Mutational analysis of a minibinder against Staphylococcus aureus TcaA

The target is the teicoplanin resistance associated membrane protein TcaA from Staphylococcus aureus.

Target sequence used: MFFLLRNFNSPEAQTKILVNAIENNDKQKVATLLSTKDNKVDSEEAKVYINYIKDEVGLKQFVSDLKNTVHKLNKSKTSVASYIQTRSGQNILRVSKNGTRYIFFDNMSFTAPTKQPIVKPKEKTKYEFKSGGKKKMVIAEANKVTPIGNFIPGHIEFQL

Starting 76-residue minibinder: ERIRLRLHWTARGIRLDVRFRDDDDDRRREYRERYLIPNPRKSRARFRVRSDDGRYELEIRVDDDTIEFEHKRRRR

This is the structural model for those sequences.
Amino acid sequence: MFFLLRNFNSPEAQTKILVNAIENNDKQKVATLLSTKDNKVDSEEAKVYINYIKDEVGLKQFVSDLKNTVHKLNKSKTSVASYIQTRSGQNILRVSKNGTRYIFFDNMSFTAPTKQPIVKPKEKTKYEFKSGGKKKMVIAEANKVTPIGNFIPGHIEFQL
Amino acid sequence: ERIRLRLHWTARGIRLDVRFRDDDDDRRREYRERYLIPNPRKSRARFRVRSDDGRYELEIRVDDDTIEFEHKRRRR
């Protein structure tokens, strides 16, 4: 009963699911795993994220760092979240505890960190922003700081 | 009159490709610049980009959470 649920829901099992999805270029699975209620990741964003992990970060390094982070977080009484970072300090994945299921383990959740583009034009300007399949049109007033959205690591295009 | 920006996450930081397009008076001119924005942990990075003819200026400020773009057009 509990031993079967532990095998499927352990932090180690959850880690393996993410790692296998990245390893296999399973962009739809990665998009599902990294999506939150407040930030839905589409499959094209996930594809670019997978390529970033494999080509720029290194899959072996990412997996090692992820396993260590999950292990430390699972044992910690005070920490509820931690980031995986590149050597240059760029955040590439947030790992957090998502409550406790049964008395034996914490649920882990994985989210891609975001950056927020903001614009401050000298004259009223219309911007188009693209990331993966997401497209956003924003009108920014002159001399006003206008936030555009939140985007995961990958590619962001915009034009005015 | 158009500015296109493309940001690519790399292991060393964010690569910024900037293209300035000027379609003024049916002439089409394109200026292209590339920058590497390091991923500073301690402070924000600031870059200024200007088209070759000085008509466009773009200032970019990057910190952990935001990428701010400020642009202006100059008459020449």

All structures and binding effects described here, however plausible, are computed predictions rather than measurements.

Introducing H8->Y into the binder leaves its predicted affinity about unchanged. On the binder's first strand, H8 hydrogen-bonds to target H155 and rests against it. Tyrosine loses the bond but keeps the packing, suggesting that the bond matters little. The starting design remains the template, the best design so far, on which new mutations are made.

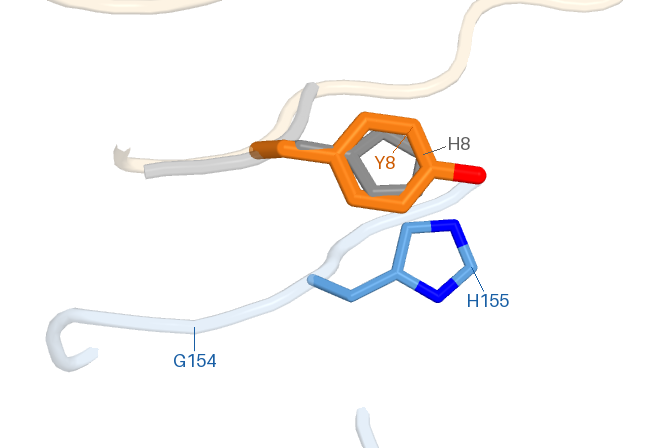
H8->Y beside target G154 and H155, with the old side chain in gray, the new one in orange and target residues in blue. Each close-up shows one of several predicted models, with close polar atoms joined by dashes; the text counts only contacts that most of the models share.

Following L5->K/W9->K, the binder is expected to bind less tightly. In the template, these first-strand residues pair with the target backbone, while L5 lies against target F158 and W9 nestles among target Y52, Q90, K115 and P153. The mutant cannot be placed reliably. Burying charges in place of hydrophobic groups is a likely cost, although the two mutations cannot be separated.

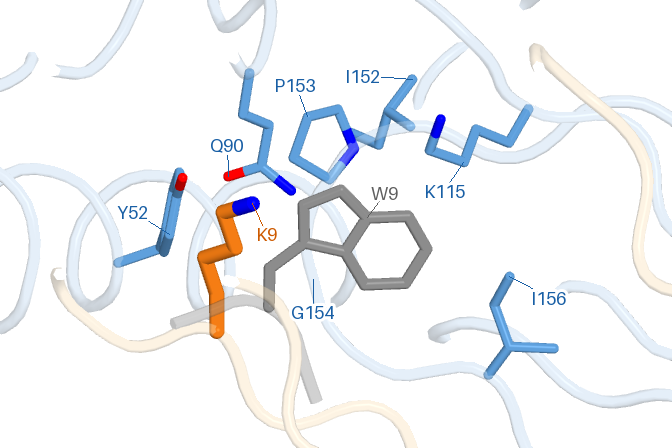
W9->K, overlaid on the template's pose, among target Y52, Q90, K115 and P153.

Relative to the template, L5->R/A11->K weakens the predicted association. Binder A11 sits in a loop, touching target E56 and hydrogen-bonding through its backbone to target E56 and S88. Again no dependable complex emerges. A charge beside the ring of target F158 is a plausible cause, but K11 may also contribute.

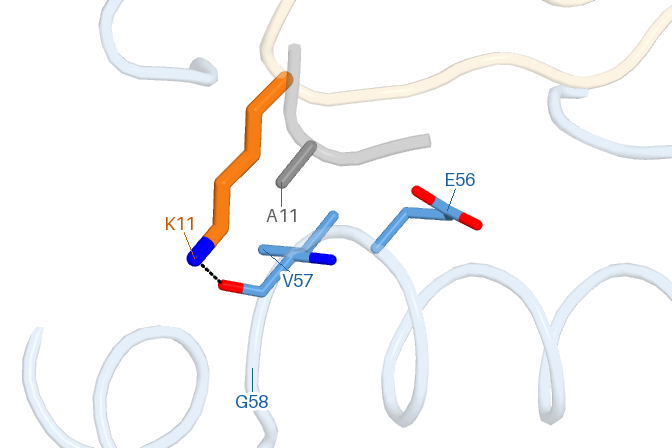
A11->K near target E56, V57 and G58.

A11->R alone is a probable improvement in binding. Arginine keeps the packing and backbone hydrogen bond with target E56, though not the bond to S88. Its positive charge may suit the acidic D55 and E56 of this target helix, although no salt bridge appears. Elsewhere, binder R2 and T10 gain backbone hydrogen bonds to target L160 and Q90, respectively. This design becomes the template.

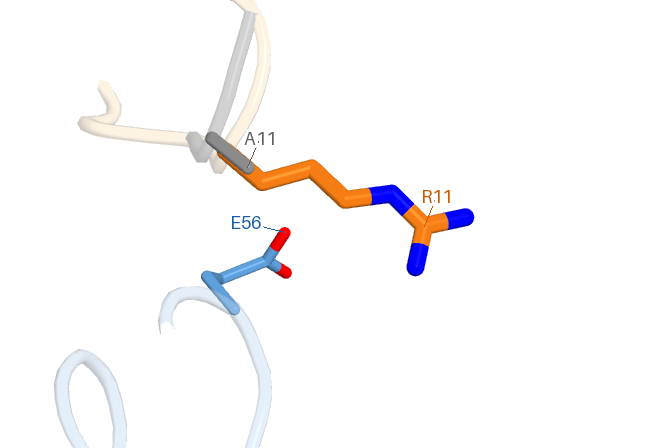
A11->R beside target E56.

Introducing T10->I/T66->I increases the predicted affinity. Binder loop position 10 exchanges its backbone hydrogen bond to target Q90 for glancing contact with target Y52, E56 and Q90. On the binder's sixth strand, position 66 meets target I118 both before and after, and isoleucine is plausibly the better partner for that nonpolar side chain. Neither mutation is tested alone, and both are carried forward.

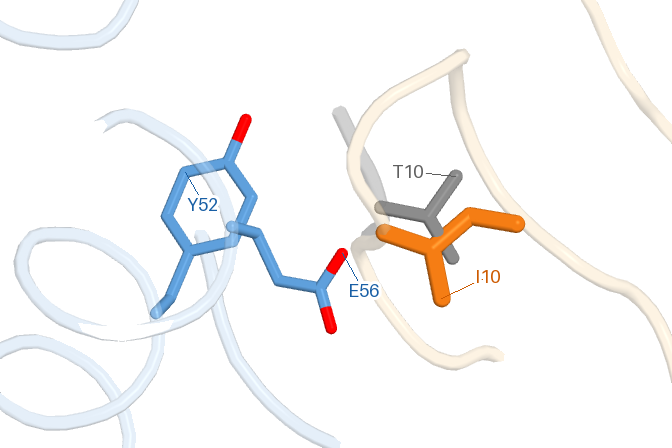
T10->I near target Y52 and E56.

Following I66->D, the binder is expected to bind far less tightly. Aspartate still lies against target I118, but a carboxylate is costly to remove from water and gains little from a hydrocarbon neighbor. That mismatch apparently outweighs a new backbone hydrogen bond from binder D63 to target K115. The template keeps I66.

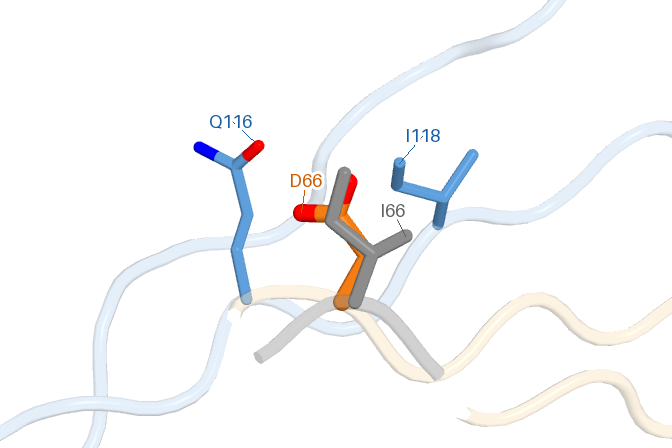
I66->D beside target Q116 and I118.

Relative to the template, L5->I/E68->L/K72->E strengthens the modelled association. Binder I5 preserves the backbone pairing and packing with target F158. On the sixth strand, L68 replaces a charge against target I118, and E72 reaches target K122, whereas K72 has no stable contact in the template. Binder E70 also gains a salt bridge to target K120. Better hydrophobic and charge matching may both contribute, and all three mutations enter the template.

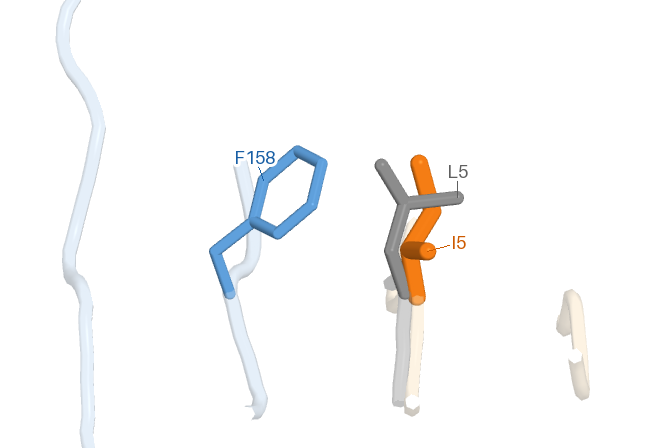
L5->I beside target F158.

W9->V/R41->M is a probable impairment of binding, and a large one. In the template, W9 spans target Y52, Q90, K115, P153, G154 and I156, while loop residue R41 touches target G89. The mutant has no trustworthy bound structure. Valine is probably too small to fill the tryptophan's site, though an effect of M41 cannot be excluded.

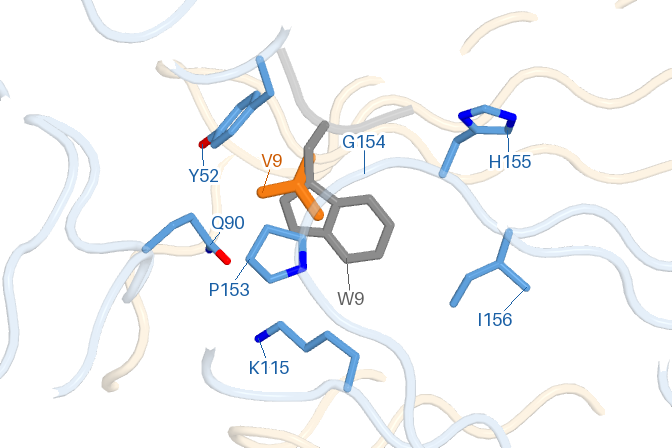
W9->V among target Y52, Q90, K115, P153 and I156.

Introducing R41->D leaves the computed affinity essentially unchanged. Aspartate gives up the contact with target G89, but touches target N91, hydrogen-bonds to its backbone and forms a salt bridge with target K115. Meanwhile, binder W9 and P40 lose hydrogen bonds to target Q90 and K115, respectively. Gains and losses may cancel, and the template retains R41.

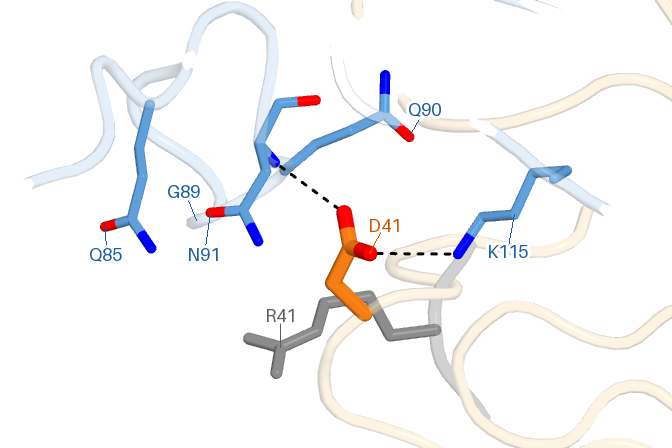
R41->D near target G89, Q90, N91 and K115.

Following D17->E/E70->L, the binder is expected to bind more tightly. Position 17, on the binder's second strand, makes no lasting target contact with either residue. L70, on the sixth strand, loses the salt bridge to target K120 but stays against that residue, perhaps favoring the hydrocarbon part of the lysine. Binder R6 and W9 also gain packing with target H155, and binder I14 with target Q90. The contacts do not settle which mutation is responsible, and both join the template.

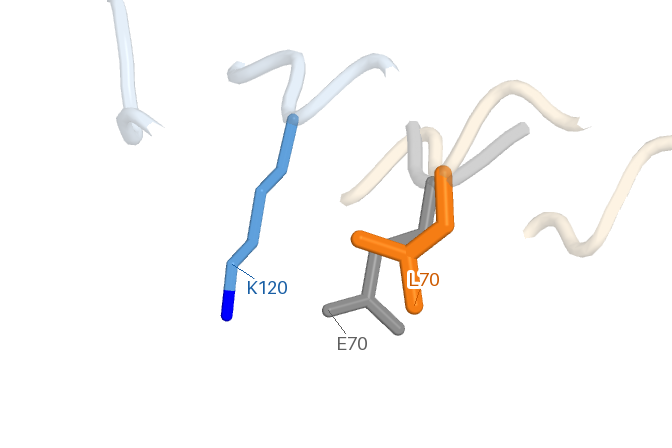
E70->L beside target K120.

Relative to this new template, R41->D weakens the predicted association. Aspartate again engages target N91 and K115, but the arginine it replaces now hydrogen-bonds to the backbone of target G89. The recently gained packing of binder W9 and I14 also disappears, as does a hydrogen bond from binder R11 to the backbone of target D55. The same mutation may cost more here because there is more to disturb.

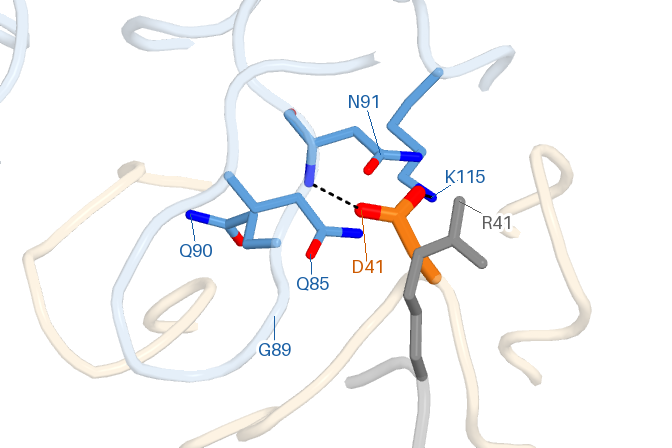
R41->D with target Q85, G89, N91 and K115.

I5->L/D64->N/I67->L is a probable impairment of binding. Binder L5 keeps its contacts with target F158, and loop residue N64 keeps the backbone hydrogen bond to target K115. On the sixth strand, L67 still touches target K115 and pairs with I118, but no longer pairs with Q116. Binder R73 also loses its salt bridge to target E123. Looser strand pairing could explain the result, which cannot be assigned to one mutation.

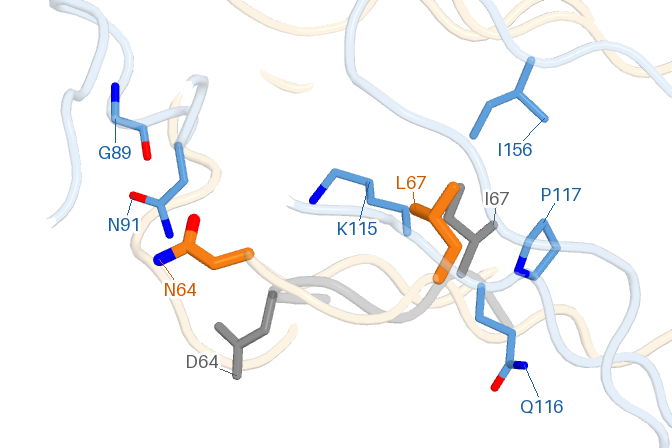
I67->L and D64->N near target K115, Q116, P117 and I156.

Introducing R41->D/D65->N decreases the predicted affinity. Binder loop residue 65 retains its backbone pairing with target Q116, while D41 again trades target G89 for N91 and K115. Binder R6 and W9 lose their packing with target H155, and binder I14 with target Q90. Since R41->D alone is unfavorable on this template, N65 need not be the cause.

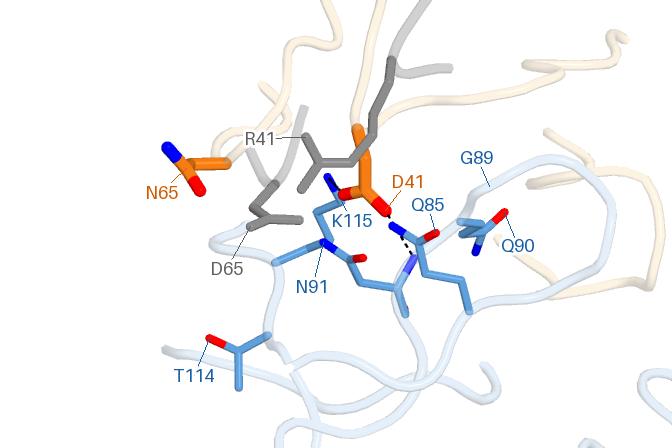
R41->D and D65->N near target G89, N91, T114 and K115.

Following I5->A, the binder is expected to bind far less tightly. Alanine still pairs with and touches target F158, but offers only a methyl group. On the sixth strand, binder H71 loses its contacts with target P121 and K122, and binder R73 its salt bridge to target E123. Bulk at position 5 thus appears to support both interface strands.

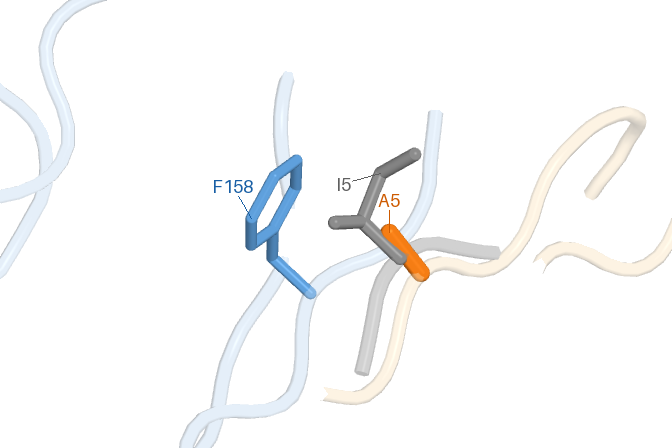
I5->A beside target F158.

Relative to the template, D64->G/D65->N weakens the modelled association. Binder G64 loses the backbone hydrogen bond to target K115, and N65 only grazes that lysine instead of pairing with target Q116. Binder I67 also lets go of both target residues. Because N65 keeps its pairing in the R41->D/D65->N design, the flexibility of glycine is the likelier source of this fraying.

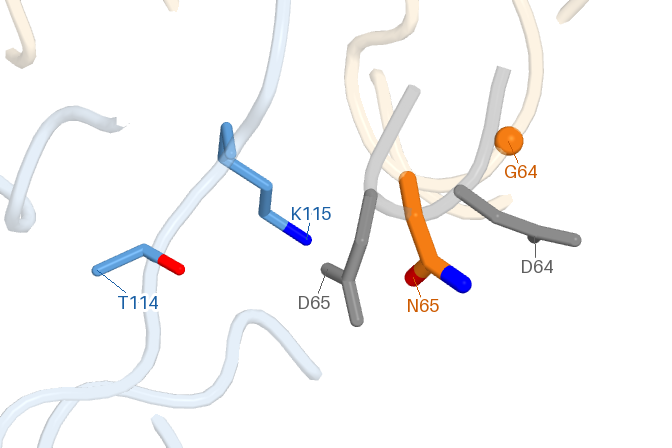
D64->G and D65->N near target T114 and K115.

D65->N/L70->E is a probable impairment of binding. Binder N65 keeps the pairing with target Q116, and E70 restores the salt bridge to target K120. However, binder R6 and W9 lose contact with target H155, and binder R11 loses its hydrogen bond to target D55. The result is consistent with a preference for leucine at binder position 70, although N65 may share the cost. The template is unchanged.

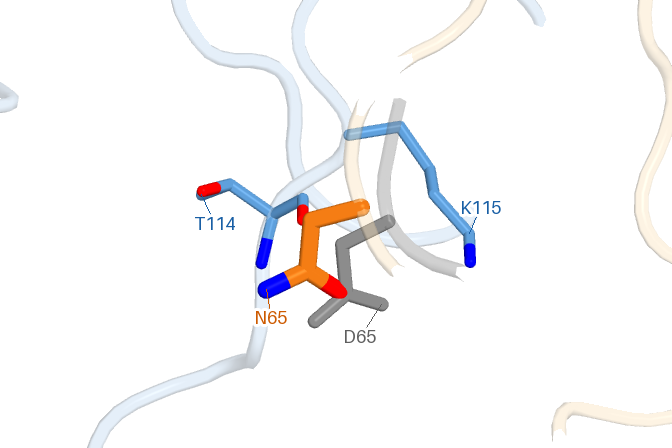
D65->N near target T114 and K115.

The best design overall is the template produced by D17->E/E70->L. It carries L5->I/T10->I/A11->R/D17->E/T66->I/E68->L/E70->L/K72->E, has a confidently modelled interface and is predicted to bind far better than the starting design.

Final sequence: ERIRIRLHWIRRGIRLEVRFRDDDDDRRREYRERYLIPNPRKSRARFRVRSDDGRYELEIRVDDDIILFLHERRRR

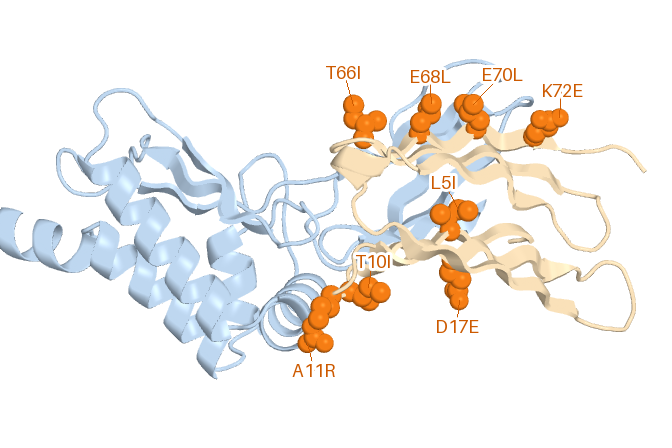
The final complex, with the target in pale blue, the binder in pale orange and side chains that differ from the start as orange spheres.

The predictions favor a binder that pairs backbone to backbone with two target segments, its first strand following target G154 to L160, and its sixth strand and preceding loop following target K115 to K122. On the first strand, they favor a bulky hydrophobic residue such as isoleucine at position 5, against target F158, and tryptophan at position 9, among target Y52, Q90, K115 and P153. Binder position 8 accepts histidine or tyrosine, and arginine suits position 11, beside target D55 and E56. On the sixth strand, where the evidence comes mostly from combined mutations, they favor nonpolar side chains at 66 and 68 against target I118, leucine at 70 along target K120, and glutamate at 72 near target K122.

The clearest things to avoid in the binder are alanine at position 5 and aspartate at 66, followed by aspartate in place of R41 in the final design. Combined mutations also argue against a positive charge at 5, replacing W9, and disturbing D64, D65 or I67. Across these designs, a new salt bridge is no guarantee of better predicted binding, which tends instead to accompany hydrophobic packing along intact strand pairs.